# Reading an antibody interface on a streptococcal HIT domain protein

The target is a HIT domain-containing protein from Streptococcus. Its site combines a helical surface, partly hydrophobic, with neighbouring loops that carry both acidic and basic side chains.

Target sequence: MTCIFCSLLDSDQIASSDYFFAVWDIDPIQEGHLLVISKRHCMSISELSNMEKLDLINFQSELIEKMELHSEILGITIASNNGKVMDDGTHFHSHLIPRYANDGFWEAINVDLKSFPRDKFESIIKSDLNG

The binder is an antibody Fv, whose heavy and light chains start as: VH: EVQLVQSGPELKKPGASVKVSCKASGYDFTFSFMNWVRQAPGQGLEWMGWILAYNRLTTYADDFKGRFVFSLDTSVSTAYLQISSLKAEDTAVYYCERLSVESNWGQGTLVTVSS VL: DIQVTQSPSSLSASVGDRVTITCITSTDASYDINWYQQKPGKVPKLLISGTSYLVPGVPSRFSGSGSGTDFTLTISSLQPEDVATYYCLQADIGSFTFGQGTKVEIK

A model of the two together, with the target as the first chain:
């Protein structure tokens, strides 16, 4: 399986940290939509090393500050797919989506609701914390 | 091409100070951690700490808290290691390293401390 | 108090042999292990990042594996140019710890 992020050209990169690089999303949800992509091929935030996690937060924080220099931006929504929900042929990437007044972002989301076993999940969490 | 170029070797007497420089090129210095690693003659690698250029966040290994100070000048993409009150046991090669998915090392700076 | 214990401290093997070096950590390091090669008189070189990621340009005979506290560097077919000291590093925030090193020699 060929990963398109593993072969991205340096000329597409807007910025680069030690473990991540940023590109414009070619299919943006909103003008200014960035992708922050891991240099290492991995499929979840849970597979990042501890230095990668620190670098991700620092890099995103810096990019958010720079994006907010644009006076019309009200803030940035960060989202990432983790695990099997990630598109085939990609690897870990975080979406930095600029938010604007009355942009309809959350209102445009339409999902089929699923059931989730909250009590079972809470028991798992409490068991790990107590064990 | 990423390069880390360190200052030349130093010969010092006990009690003196030394400042080792590490000039970086070929990457975004501002978004990067710089590690410092020591190797005494015939010994293994010893991590000294790192500094993050973006906000100067700094961590020192326990044995290097005190006389060892990391700093940087982002306008010239250069990191510095200053060692004060030099002791004979400080004799070593000092490396700067950019640790990422692809690590880059400076060539090392030999600091010799002898009376 | 992170400790990283590397074994063996030295080994001698023939060209073509499979060589295994282990690294045991005192804390969970599942994605935090780097492996370095240092040839005599040279600066260290990163071979493996993030426990199993082969750094571009490193020969494919090198591989890293492991999870939890047990990690391995493998050289599938030892070559003469692989004579070096190998180090594992647990690269955890605020506490990077090198193993003691493993000297690899040709018989």
């Amino acid at each position: 399986m060929t990963c398109i992020f593993c072969s991205l050209l340096d000329s597409d990169q807007i910025a680069s940290s030690d473990y991540f690089f940023a590109v414009w999303d070619i299919d943006p949800i909103q003008e200014g939509h960035l992708l922050v992509i891991s240099k290492r091929h991995c499929m979840s935030i849970s597979e990042l090393s501890n230095m990668e996690k620190l670098d991700l937060i620092n890099f995103q924080s810096e990019l958010i500050e720079k994006m907010e220099l644009h006076s019309e931006i009200l803030g940035i929504t960060i989202a990432s797919n983790n695990g099997k929900v990630m598109d085939d042929g990609t690897h870990f990437h975080s979406h930095l989506i600029p938010r604007y007044a009355n942009d309809g972002f959350w209102e445009a989301i339409n999902v089929d609701l699923k059931s989730f076993p909250r009590d079972k999940f809470e028991s798992i969490i409490k068991s790990d914390l107590n064990g | 091409e990423v390069q880390l170029v360190q200052s030349g070797p130093e010969l010092k007497k006990p009690g003196a100070s030394v400042k080792v420089s590490c000039k970086a090129s070929g990457y975004d210095f501002t978004f990067s951690f710089m590690n410092w690693v020591r190797q005494a003659p015939g010994q293994g690698l010893e991590w000294m700490g790192w500094i993050l250029a973006y906000n100067r966040l700094t961590t020192y290994a326990d044995d290097f808290k005190g006389r060892f100070v990391f700093s940087l000048d982002t306008s010239v993409s250069t990191a510095y290691l200053q060692i004060s009150s030099l002791k004979a046991e400080d004799t070593a090669v000092y490396y700067c390293e950019r640790l990422s998915v692809e690590s880059n090392w400076g060539q090392g700076t030999l600091v010799t401390v002898s009376s | 108090d992170i400790q990283v214990t590397q074994s063996p401290s030295s080994l001698s093997a023939s060209v073509g042999d499979r060589v295994t070096i282990t690294c045991i950590t005192s804390t969970d390091a599942s994605y935090d292990i780097n492996w370095y090669q240092q040839k005599p008189g040279k600066v260290p070189k990163l071979l493996i990042s993030g426990t199993s990621y082969l750094v571009p340009g490193v020969p494919s005979r090198f591989s890293g594996s492991g999870s939890g506290t047990d990690f391995t560097l493998t050289i599938s077919s030892l070559q003469p140019e692989d004579v070096a000291t190998y180090y594992c590093l647990q690269a955890d925030i605020g506490s990077f710890t090198f193993g003691q090193g493993t000297k690899v020699e040709i018989k």

Numbering runs sequentially along each chain and follows no antibody scheme. On the target, N50, M51, L54, D55, F59 and E62 lie on the helical surface, while D18, Y19, K39 and R40 lie in loops.

Every structure and every change in binding described here is computed, and none is measured. Each mutant is compared with the template, the best design so far.

## The heavy chain around target D18

Heavy F31, in CDR-H1, rests against target S17, F59 and E62. Heavy R98, in CDR-H3, forms a salt bridge with target D18 but also sits near the positive target K39. Is heavy F31H + R98Y favourable or unfavourable for predicted binding?

Prediction: Strongly unfavourable. The mutant cannot be placed reliably on the target. Histidine is more polar than phenylalanine and tyrosine cannot make the salt bridge, so either substitution could be responsible.

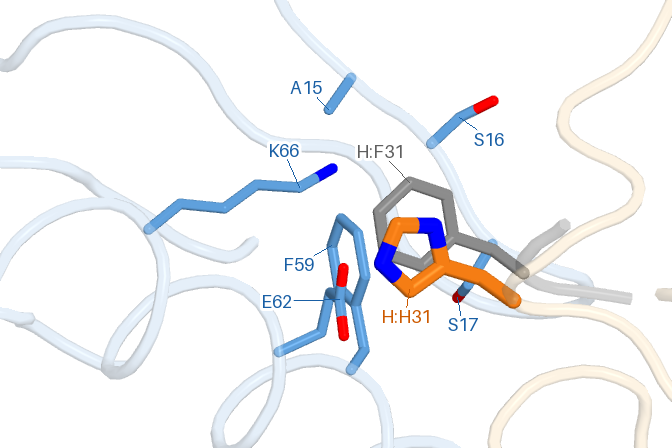
Heavy F31H near target S17, F59 and E62, with the old side chain gray, the new one orange and target residues blue. Only one of the repeated predictions is pictured each time, with dashes for its possible hydrogen bonds; some don't hold up in repeat predictions, and the text doesn't count them.

Light Y31, in CDR-L1, lies against target E47 and S49, while heavy R98 pairs with target D18. Does heavy R98I + light Y31N leave modelled binding unchanged?

Prediction: No, binding goes down sharply, and no dependable pose emerges. Isoleucine removes the like charge near target K39, but any relief is probably outweighed by losing the salt bridge, the light-chain ring, or both.

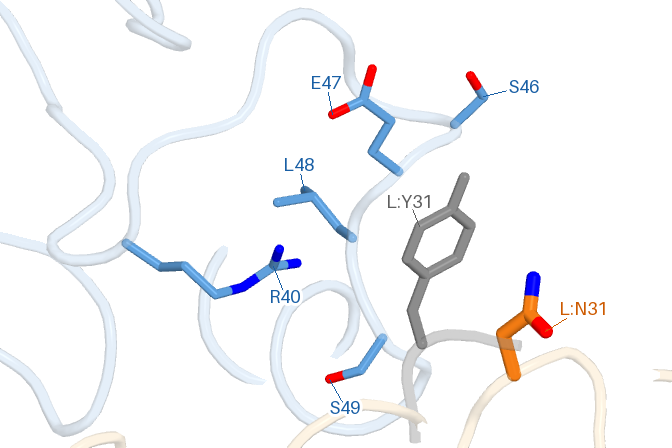
Light Y31N beside target S46, E47 and S49.

## The light chain along target E47 to L54

Light F96, in CDR-L3, touches target M51, and light Y31 covers target E47 and S49. Does light Y31H + F96M leave the predicted affinity intact?

Prediction: Yes, affinity is about the same, and the template stays. Light H31 keeps both contacts and adds a hydrogen bond to the backbone of target S46, while light M96 still meets target M51. Each replacement seems able to do the old residue's packing job.

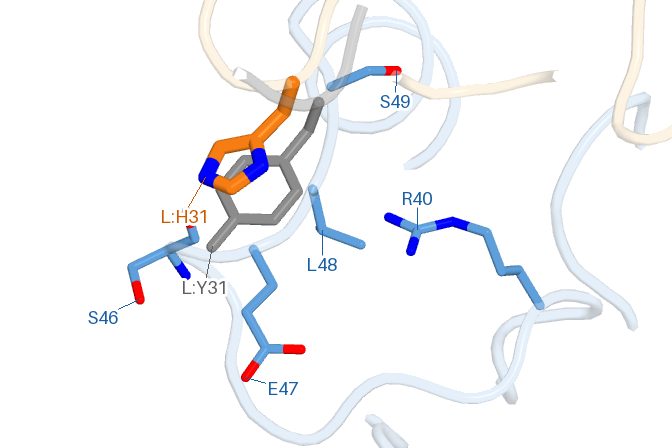
Light Y31H beside target S46, E47 and S49.

Light T51, in CDR-L2, has no stable target contact. In CDR-L3, light A91 grazes target M51, and light I93 sits against target N50 and L54. Would light T51V + A91Q + I93V be worth keeping for predicted binding?

Prediction: Not especially; binding barely changes, so the mutant is set aside. Light V51 makes no lasting contact, light Q91 packs against target M51, and light V93 touches target N50, M51 and L54. Heavy L99 loses its backbone hydrogen bond to target Y19, which may offset the added packing.

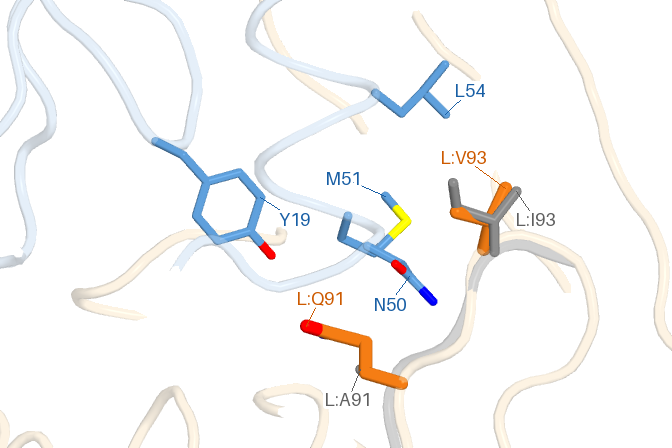
Light I93V and A91Q with target Y19, N50, M51 and L54.

## The heavy loops between target D18 and the helix

Heavy F33 covers target M51, L54 and D55, and its backbone hydrogen-bonds to target D18. Heavy Y54, in CDR-H2, touches target E62 and hydrogen-bonds to target E65, while the heavy L99 backbone bonds to target Y19. Is heavy F33V + Y54H + L99Y expected to be favourable or unfavourable for binding?

Prediction: Very unfavourable, with no trustworthy pose to inspect. Valine probably cannot span the helical patch as a phenyl ring does, though the other substitutions may share the blame.

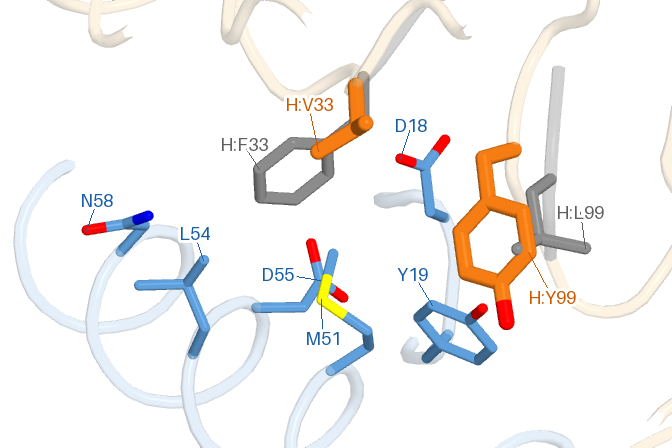
Heavy F33V and L99Y among target D18, Y19, M51, L54 and D55.

Heavy S100 touches target D18 and hydrogen-bonds to its backbone. Heavy F31 contacts target S17, F59 and E62, and light I93 contacts target N50 and L54. Does heavy F31N + heavy S100D + light I93Y leave computed binding unchanged?

Prediction: No, binding falls steeply, and the mutant's position is uncertain. An aspartate beside target D18 would plausibly be repelled. Losing the ring at heavy 31 or adding bulk at light 93 could also hurt.

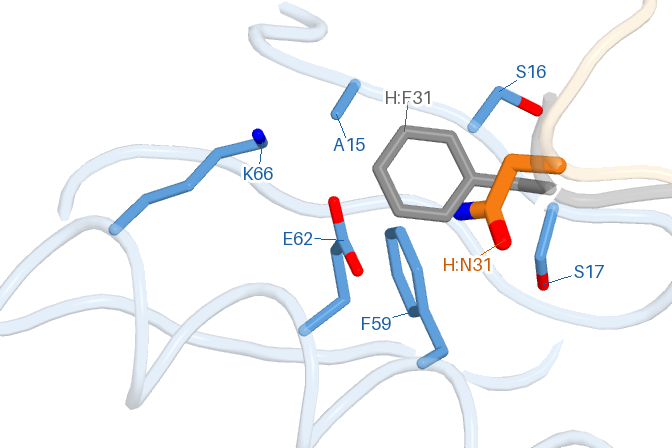
Heavy F31N, laid onto the template's pose, near target S17, F59 and E62.

Heavy S32 hydrogen-bonds to target D18, next to where heavy F31 meets target S17, F59 and E62. Light Y53, in CDR-L2, leans on target R40. Does heavy F31R + heavy S32D + light Y53F leave the modelled affinity intact?

Prediction: No, affinity drops a long way, and no convincing complex forms. Again an acid is placed beside target D18 while the heavy F31 ring disappears, so these likely causes cannot be separated.

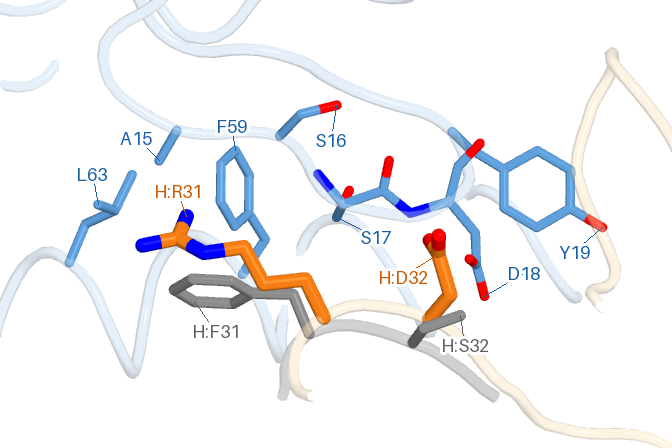
Heavy F31R and S32D, laid onto the template's pose, near target S17, D18 and F59.

Heavy S32 and F33 both hydrogen-bond to target D18, and the F33 ring lies over target M51, L54 and D55. If heavy S32Y + F33K were adopted, would predicted binding justify keeping it?

Prediction: No, binding declines greatly. The new contacts cannot be read with confidence. Tyrosine may be too large for the serine's space, and lysine brings a charge to a largely hydrophobic patch, even with target D55 nearby.

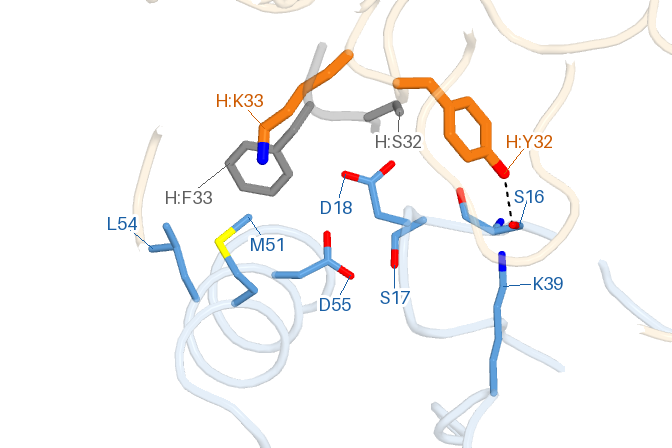
Heavy F33K and S32Y with target D18, M51, L54 and D55.

## The target loops at D18, Y19, K39 and R40

Heavy V101 touches target Y19 and K39, light Y31 touches target E47 and S49, and light Y53 touches target R40. Is heavy V101P + light Y31H + light Y53L favourable or unfavourable for modelled binding?

Prediction: Neither; it looks neutral, and the template is retained. Heavy P101 keeps target Y19, light H31 keeps target E47, and light L53 keeps target R40. Their lost contacts with target K39 and S49 appear to matter little.

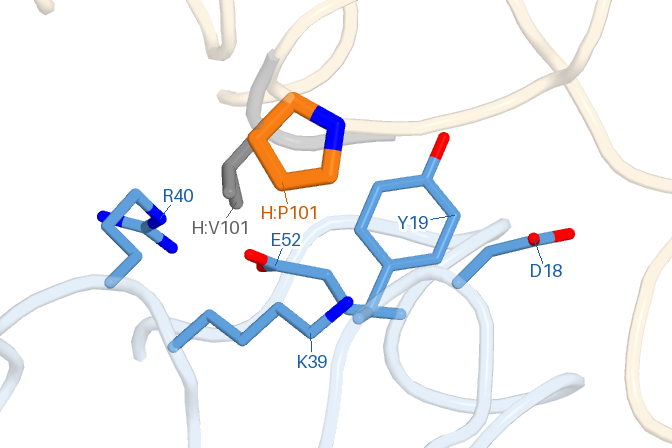
Heavy V101P beside target Y19 and K39.

Heavy S32 and R98 both engage target D18, through a hydrogen bond and a salt bridge respectively. Does heavy S32Q + R98G leave predicted binding unchanged?

Prediction: No, binding goes far down, with no reliable pose. Glycine removes the positive charge, and glutamine may be too long to reproduce serine's bond. Every mutant replacing either residue fares badly, which suggests that target D18 is an anchor, although neither is changed alone.

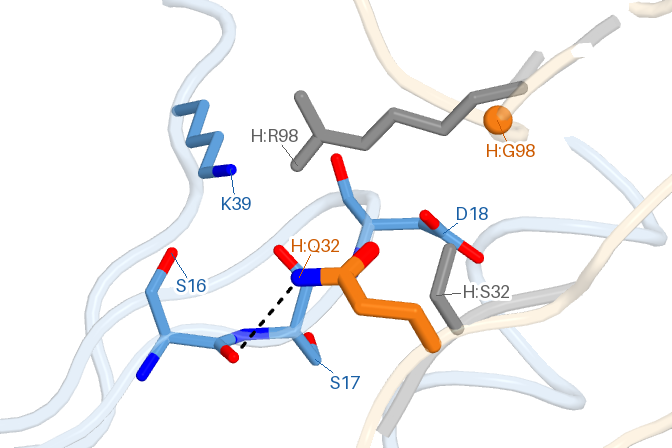
Heavy S32Q and R98G near target D18 and K39.

Heavy T58, in CDR-H2, has no regular contact with the target, while light Y53 rests on target R40. Does heavy T58L + light Y53S leave the computed affinity intact?

Prediction: Yes, affinity is essentially intact, and the template stands. Heavy L58 stays out of steady contact, and even the small light S53 reaches target R40. An aromatic ring seems unnecessary there.

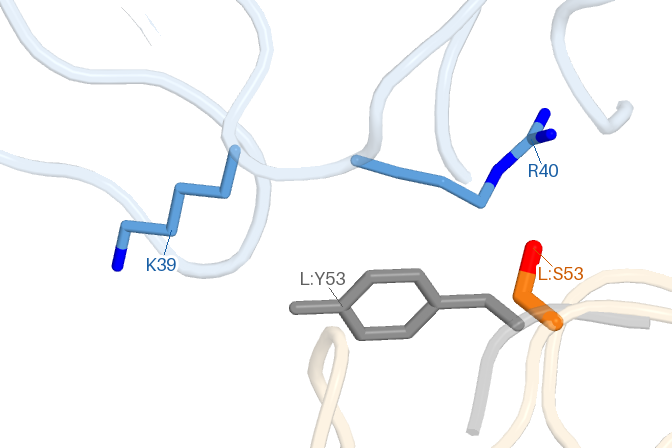
Light Y53S beside target K39 and R40.

## Both chains around target M51

Light I93 lies against target N50 and L54, and its neighbour light G94 makes no consistent contact. Would light I93V + G94T be worth keeping for modelled binding?

Prediction: Yes, binding improves, and this mutant becomes the template. Light V93 touches target N50 and M51, giving up L54, while light T94 has no steady partner. These contacts do not clearly explain the gain. Replacing glycine might stiffen CDR-L3, but neither substitution is tested alone.

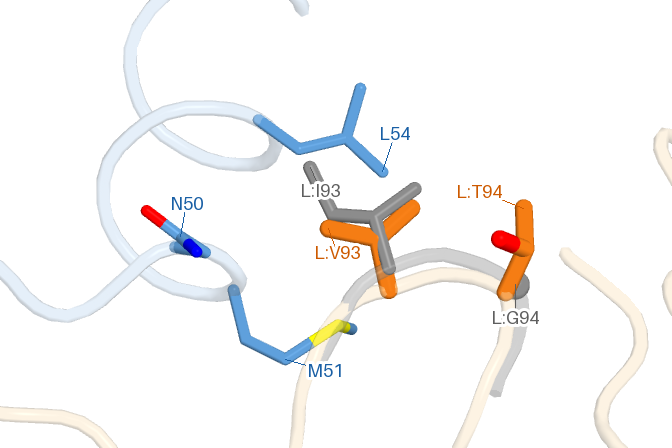
Light I93V and G94T near target N50, M51 and L54.

In this template, heavy L99 and light F96 both press against target M51. Is heavy L99D + light F96L favourable or unfavourable for predicted binding?

Prediction: Highly unfavourable, and no credible pose is found, so the template stays. Burying a carboxylate against methionine is probably costly. Light 96 tolerates methionine in an earlier mutant, which points toward the aspartate without clearing the leucine.

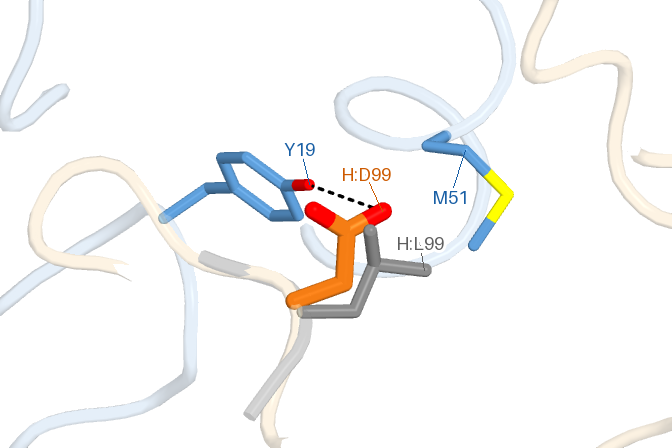
Heavy L99D beside target Y19 and M51.

Heavy L52, in CDR-H2, only brushes target N58. Light A91 just reaches target M51, and light T51 has no stable contact. Does heavy L52S + light T51V + light A91Q leave computed binding unchanged?

Prediction: No, binding goes up by a large margin, and the mutant becomes the template. Light Q91 hydrogen-bonds to target Y19 and packs against target M51, while heavy S52 and light V51 make no lasting contact. Elsewhere, heavy F31 gains a backbone-to-backbone hydrogen bond with target D18, and heavy Y54 gains a hydrogen bond to target D55 and packing on target F59. Heavy S100 loses its bond to the target D18 backbone.

Both light substitutions also appear in an earlier neutral mutant, which lacks heavy L52S and light G94T. The smaller heavy S52 may let the heavy loops settle against the target, but the credit belongs to the combination.

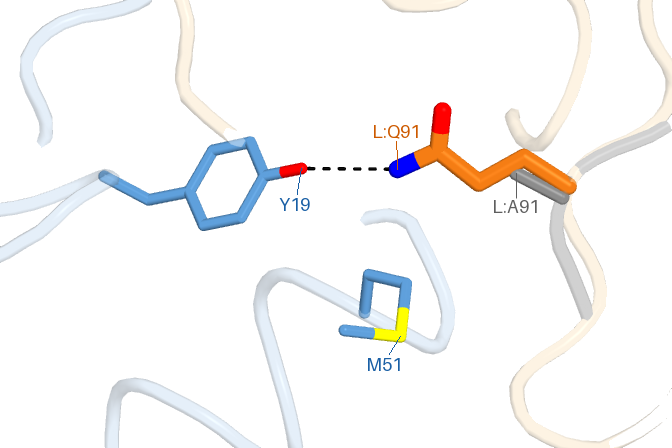
Light A91Q with target Y19 and M51.

## The whole interface

The best design carries heavy L52S and light T51V + A91Q + I93V + G94T. It is predicted to bind far better than the starting design, with a confidently modelled interface.

Final sequence: VH: EVQLVQSGPELKKPGASVKVSCKASGYDFTFSFMNWVRQAPGQGLEWMGWISAYNRLTTYADDFKGRFVFSLDTSVSTAYLQISSLKAEDTAVYYCERLSVESNWGQGTLVTVSS VL: DIQVTQSPSSLSASVGDRVTITCITSTDASYDINWYQQKPGKVPKLLISGVSYLVPGVPSRFSGSGSGTDFTLTISSLQPEDVATYYCLQQDVTSFTFGQGTKVEIK

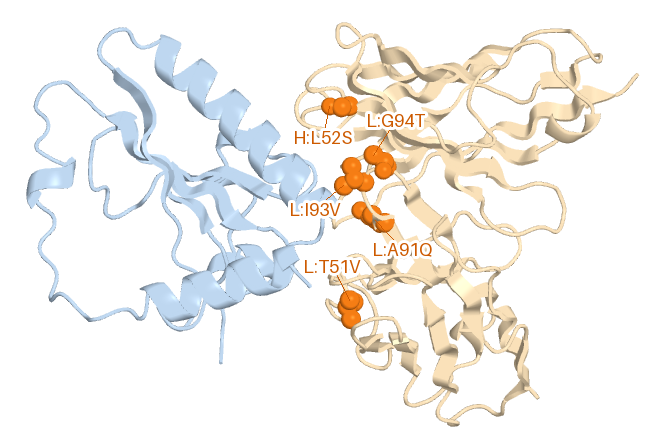
The final complex, with the target pale blue, the binder pale orange and side chains that differ from the start as orange spheres.

Around target D18, the predictions favour a positive heavy R98 and small, uncharged serines at heavy 32 and 100, supported by backbone hydrogen bonds from heavy F31, F33 and V101. Nearby, heavy E102 forms a salt bridge with target K39.

Along the helix, they favour keeping the aromatic heavy F31, F33, W50 and Y54. Target M51 suits uncharged neighbours, including hydrophobic side chains at heavy 99, light 93 and light 96. Light Q91 adds a hydrogen bond to target Y19, and light D32 and D92 bond to target N50. A small heavy S52, light V51 and light T94 belong to the best combination without steadily touching the target.

Light 53 accepts varied side chains, light 31 accepts histidine, and heavy 101 accepts proline. Although the evidence comes from combined substitutions, the predictions favour avoiding acids at heavy 32, 99 and 100, bulk at heavy 32, and the loss of heavy R98 or either ring at heavy 31 and 33.